Substitutions in a minibinder against a PIN family toxin

A methionine near the end of a helix is the landmark of this site, with a loop running on beyond it and a patch of strand nearby. The target is a putative PIN family toxin component of a toxin-antitoxin system from unclassified Betaproteobacteria, possibly just one domain of it. The binder is a 93-residue helical miniprotein. All structures and changes in binding here are computed, not measured.

Target sequence: MSPPVPRAVVLDTNVVLDLVVFRDPGAEPVAHAIRSGAAVPVTSQACVDELRRVLAYPRLKLDVQAQSAALERFMALATLYGAPALTAPAELPLCADTDDQKFLQLAWHSNAHCLVTKDKALLRLARAVARLGRFAVLSPETFDGHFQAP

Starting binder: DRAEERLSEEEEALAEAIAAGPDSGGYVAFSLAFRARMRGDQEALLELNARFNRLQLRDPELADRIMRELARKFLDGELDVEAFRRIIDAMLQ

In the starting model, V28 and L32 of binder helix 2 cover the target's strand residues A8, V40 and V42, plus P6. Binder R35, N49 and N53 hydrogen bond to target backbone between M75 and A78, and binder S31 and R35 to target T79. Along helix 3, binder R54 pairs with target E72, and Q56 and L57 rest on target L80. Every substitution is in the binder, and each trial is compared with the template, meaning the best design so far.

Trial 1 combines S24V, A33F, R39H and L46A, and the predicted verdict is neutral for binding. V24 settles on target G82 and A83, where serine only grazed Y81, and F33 reaches target V5. Meanwhile, A46 gives up most of leucine's packing on target A76 and L77, and H39 has no steady contact. Gains and losses may cancel, or all may be minor. The template stays.

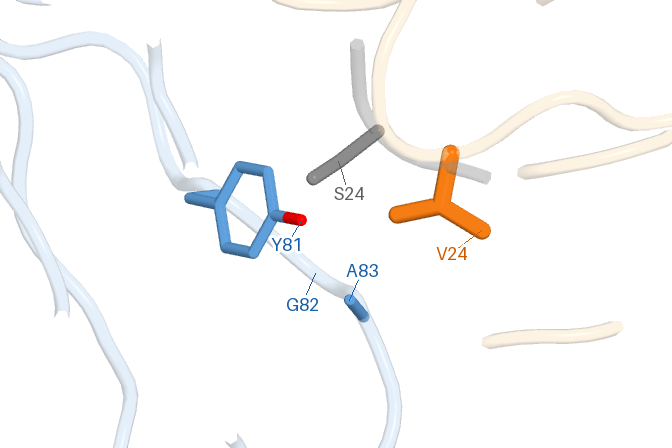
S24V near target Y81, G82 and A83, with the old side chain in gray, the new one in orange and target residues in blue. The close-ups each come from a single predicted structure, whose polar contacts are dashed; the text follows the consensus of the predictions, so the two can differ.

The bottom line on trial 2, L32F, is poorer predicted binding. Leucine sits against target P6, A8 and V40. Phenylalanine keeps these and adds R7, but binder A36 loses its hold on P6. The ring may be too bulky to let the helix lie close.

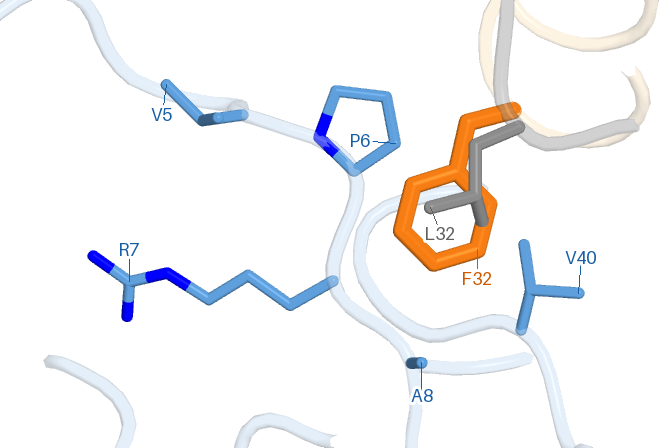
L32F with target V5, P6, R7, A8 and V40.

In trial 3, the binder bearing S24P is predicted to perform like the template. Proline lies against target Y81, G82 and A83, while binder L46 slips off target L77. Covering more of this loop brings no clear benefit here, so the substitution is not kept.

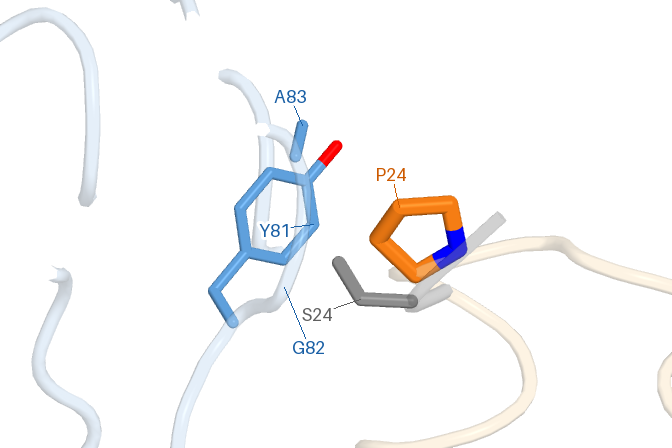
S24P beside target Y81, G82 and A83.

Trial 4 evaluates S8T, S24T, V28I and N53Q, and this binder is expected to bind more weakly than the template. T8 and T24 change little, and I28 extends from target V42 to T79 and Y81. Q53 keeps asparagine's hydrogen bond to the target's A78 backbone but loses the one to M75. An amide that reaches too far is a plausible cause, though the substitutions were not separated.

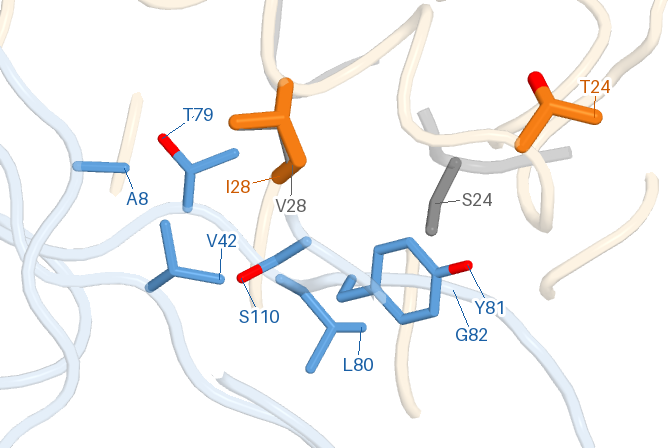
V28I and S24T among target residues including V42, T79, Y81 and G82.

As a variant of the template, L32N in trial 5 is a weaker binder by prediction. Asparagine still meets target P6 and V40, but loses A8 and puts a polar amide on a greasy patch. Taken with L32F, this suggests that the spot selects for both size and hydrophobicity.

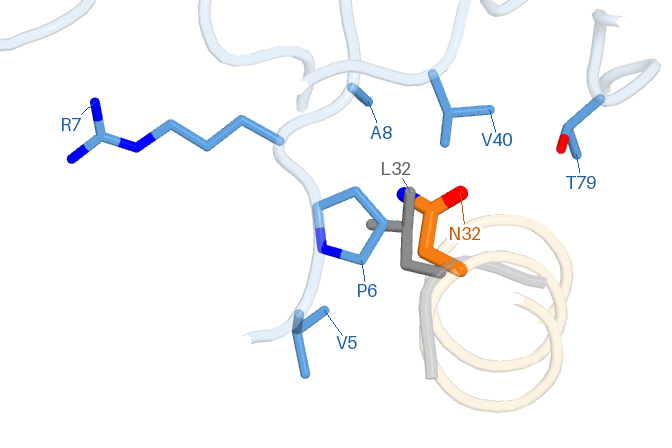
L32N facing target P6, A8, V40 and their neighbors.

Against the template, L57E in trial 6 likely ties on predicted binding. Glutamate gives up leucine's packing on target L80, gaining a hydrogen bond to Q45 and a salt bridge to R52. It also lands near the target's negatively charged D49, which may offset those gains. Leucine stays.

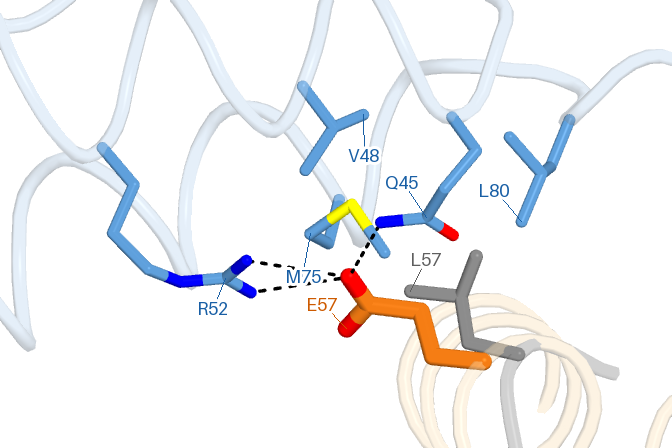
L57E with target Q45, V48, R52, M75 and L80.

Trial 7 is G25M, which comes out neutral for modelled binding. Glycine hardly meets target Y81, whereas methionine stretches to target N111. Small contacts appear elsewhere and binder L46 loses target L77. A flexible side chain touching the rim probably buries too little to matter.

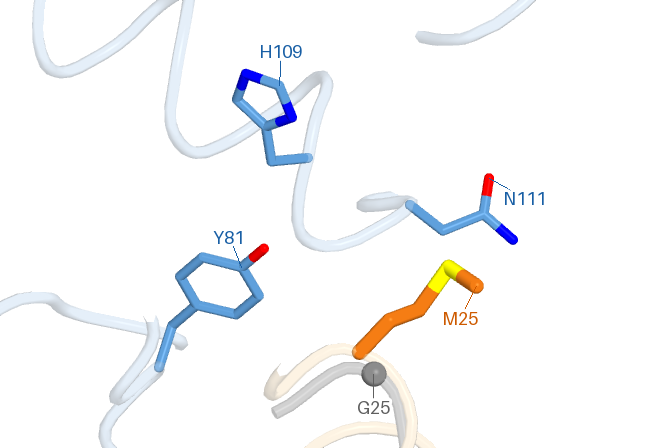
G25M near target Y81, H109 and N111.

For trial 8, L46G, the upshot is that predicted binding is unaffected. Removing the side chain leaves only a faint touch on target A76 and none on L77. This agrees with the trial containing L46A, and suggests that the leucine contributes little despite sitting in the interface.

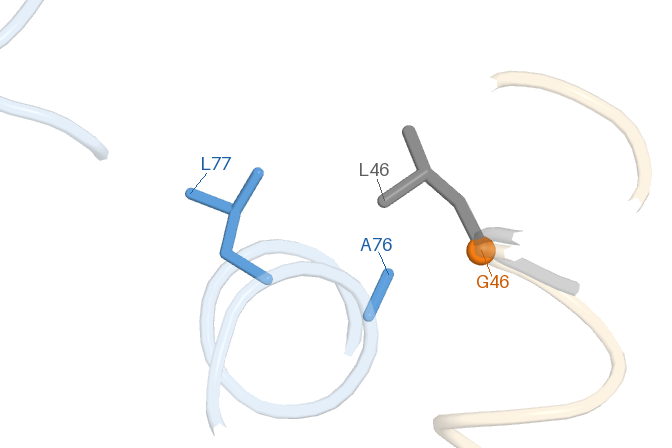
L46G opposite target A76 and L77.

The binder bearing L45F, in trial 9, outperforms the template in the prediction. Neither leucine nor phenylalanine makes steady contact with the target from this helix 3 position, so the contacts do not explain the gain. The ring might improve the binder's own packing, but that is a guess. This design becomes the template.

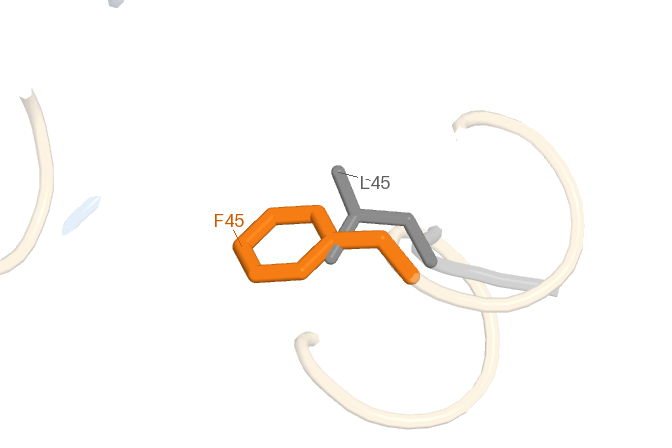
L45F, with no target residue close enough to be drawn.

Trial 10 tests R54Y, and this binder is computed to bind about as strongly as the new template. The salt bridge to target E72 goes, while tyrosine packs against E72 and M75. Either the ion pair is worth little, as exposed ones often are, or the ring makes up for it. R54 stays.

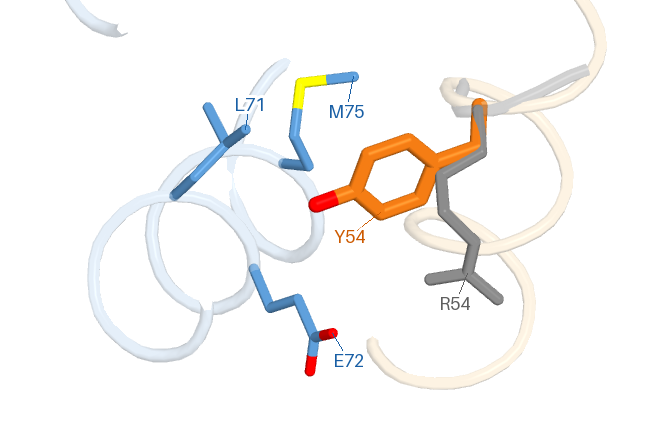
R54Y with target L71, E72 and M75.

N53G, in trial 11, makes a far weaker predicted binder than the template. Asparagine packs on target M75 and hydrogen bonds to the backbone of M75 and A78; glycine retains only a glancing contact. Binder R35 also loses its bond to target T79, and binder L46 leaves A76 and L77. The amide seems to anchor the interface, although glycine may also loosen helix 3.

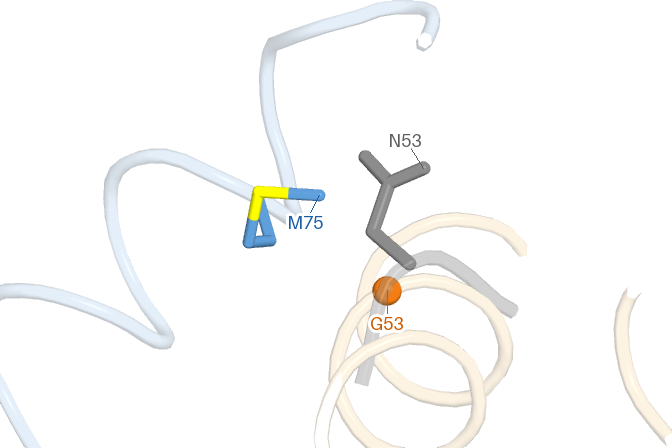
N53G beside target M75, with the old binder laid onto the new pose.

Set against the template, R35Q in trial 12 likely loses, going by the prediction. Glutamine preserves the packing on target V40 and the hydrogen bond to T79, but not arginine's bonds to the backbone of L77 and A78. Binder S31 and D23 lose their bonds to target T79 and Y81 too. Arginine's long reach and multiple donors probably suit the carbonyls exposed at the end of the target helix.

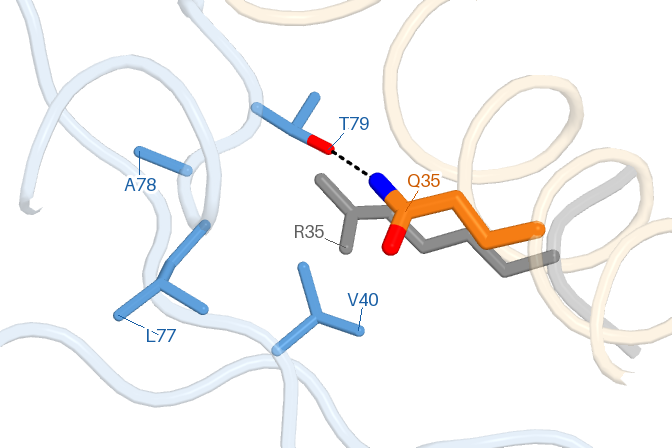
R35Q with target V40, L77, A78 and T79.

Trial 13 introduces Q56F, with a neutral verdict for predicted binding. In this template, glutamine both packs on target L80 and hydrogen bonds to its backbone. Phenylalanine trades that bond for contact with target G82, apparently an even exchange, and is not kept.

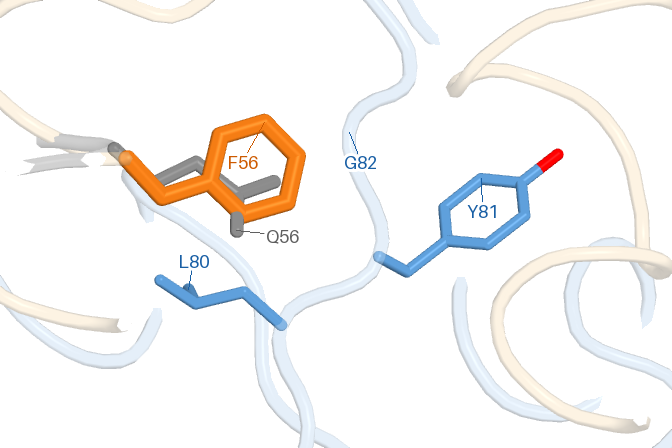
Q56F beside target L80, Y81 and G82.

The bottom line on trial 14, with S24P, F34Y, Q42R and L92E, is improved predicted binding. P24 rests on target G82, while Y34 and E92, like the residues they replace, have no steady target contact. R42 loses glutamine's hydrogen bond to the backbone of the target's R35 and only brushes that residue and I34. These contacts offer no clear explanation, and S24P was neutral alone on an earlier template, so no single substitution gets the credit. All four enter the template.

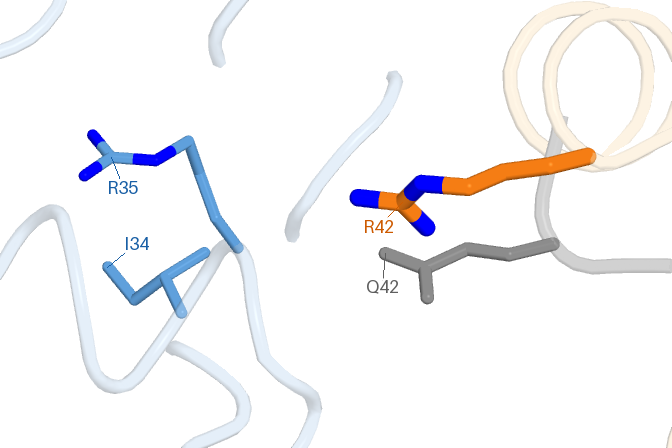
Q42R near the target's I34 and R35.

In trial 15, the binder bearing P24S, L32I, R35Y and L57M is predicted to underperform the template by a wide margin. S24 lets go of target G82, yet I32 adds target A8 and M57 adds V48 and M75. Y35 even keeps arginine's partners, target V40, L77, A78 and T79. The contacts therefore don't account for the drop. Losing arginine's charge and flexibility could matter, as could a beta-branched residue at 32, but neither is isolated.

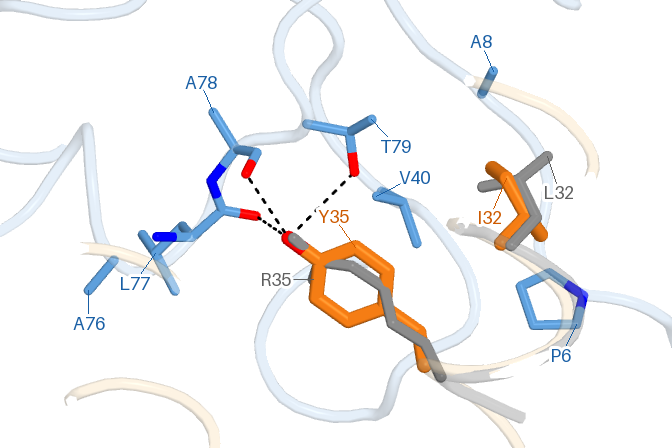
R35Y and L32I with target P6, A8, V40 and A76 through T79.

Trial 16 evaluates D1N, R35Y, A50I and L57E, and this binder is expected to bind much more weakly than the template. The pose shifts, and Y35 loses the bonds to target L77 and T79. I50 keeps target A76 but loses M75, E57 swaps packing on target L80 for a hydrogen bond to Q45, and N1 stays clear. Since L57E was neutral earlier, suspicion falls on tyrosine at 35 or crowding at 50, without deciding between them.

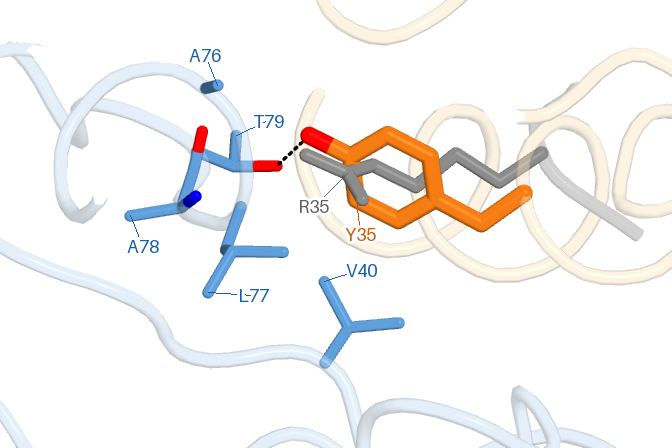
R35Y with target V40 and A76 through T79.

The variant in trial 17, with E4M, N49D, Q56M and L57F, is a far weaker binder than the template as modelled. M4 is away from the interface, while M56 and F57 spread over more of the target. D49, however, loses all of asparagine's hydrogen bonds to the backbone of target M75, A76 and A78, and binder R35 loses its backbone bonds as well. A carboxylate cannot donate to carbonyls and would be repelled by them, making N49D the leading suspect, although it was not tried alone.

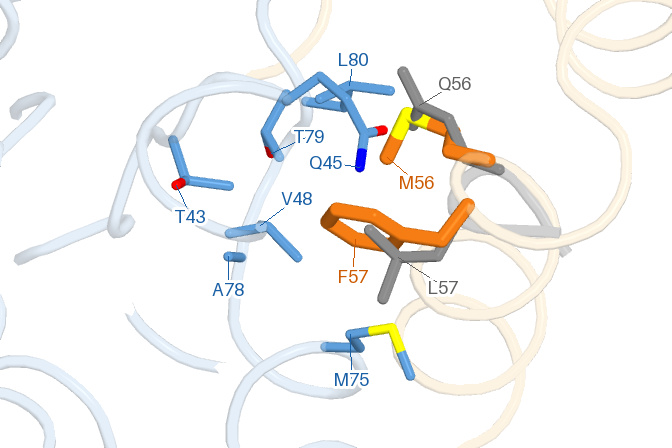
L57F and Q56M among target residues including T43, V48, M75 and L80, with the old binder laid onto the new pose.

Against the template, the D1R, M38N, L48P and Q56M of trial 18 likely lose on predicted binding. M56 packs on target L80 just as glutamine does, and the other three positions have no steady target contact before or after. The contacts say little here, but a proline inside helix 3 could distort the segment that carries binder N49 and N53.

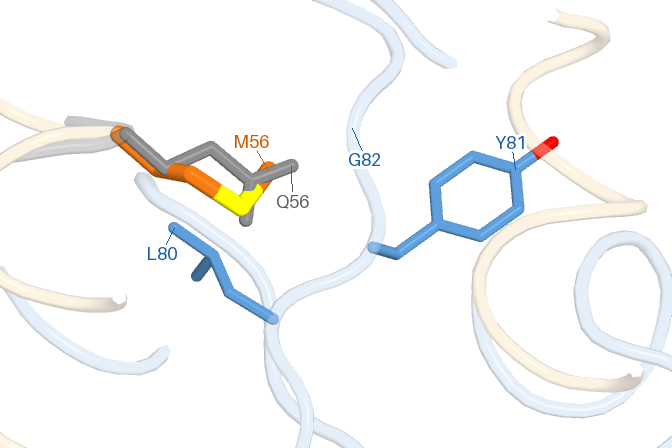
Q56M beside target L80, Y81 and G82.

The best design overall is the one from trial 14, carrying S24P, F34Y, Q42R, L45F and L92E. It is predicted to bind far better than the start, with a confidently modelled interface.

Final binder: DRAEERLSEEEEALAEAIAAGPDPGGYVAFSLAYRARMRGDREAFLELNARFNRLQLRDPELADRIMRELARKFLDGELDVEAFRRIIDAMEQ

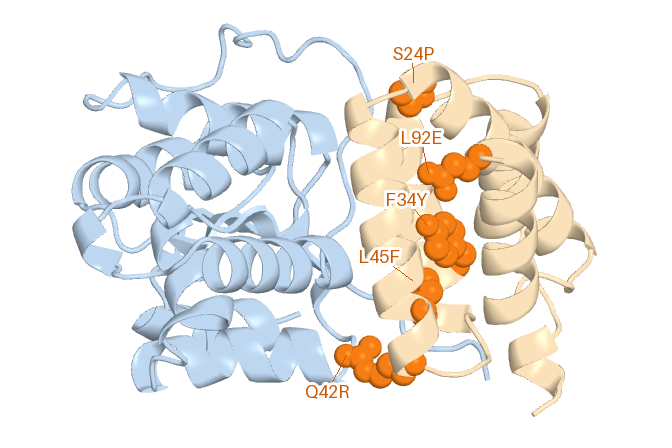
The final complex, with the target in pale blue, the binder in pale orange and side chains that differ from the start as orange spheres.

For this target, the predictions favor hydrogen bond donors aimed at the backbone from M75 to A78. That means asparagine at binder position 53, arginine at 35 and, on less direct evidence, asparagine at 49. They also favor leucine at binder position 32, against target P6 and V40, over either a ring or an amide. Binder positions 24, 25, 46, 54, 56 and 57 each tolerate a very different side chain, but extra contact there is not enough by itself to improve predicted binding.

Away from the interface, the predictions favor phenylalanine at binder position 45, and they support P24, Y34, R42 and E92 only as a set. They argue against glycine at 53 and glutamine at 35. Glutamine at 53, tyrosine at 35, aspartate at 49, isoleucine at 32 or 50, and proline within helix 3 also look best avoided, though each appears only alongside other substitutions.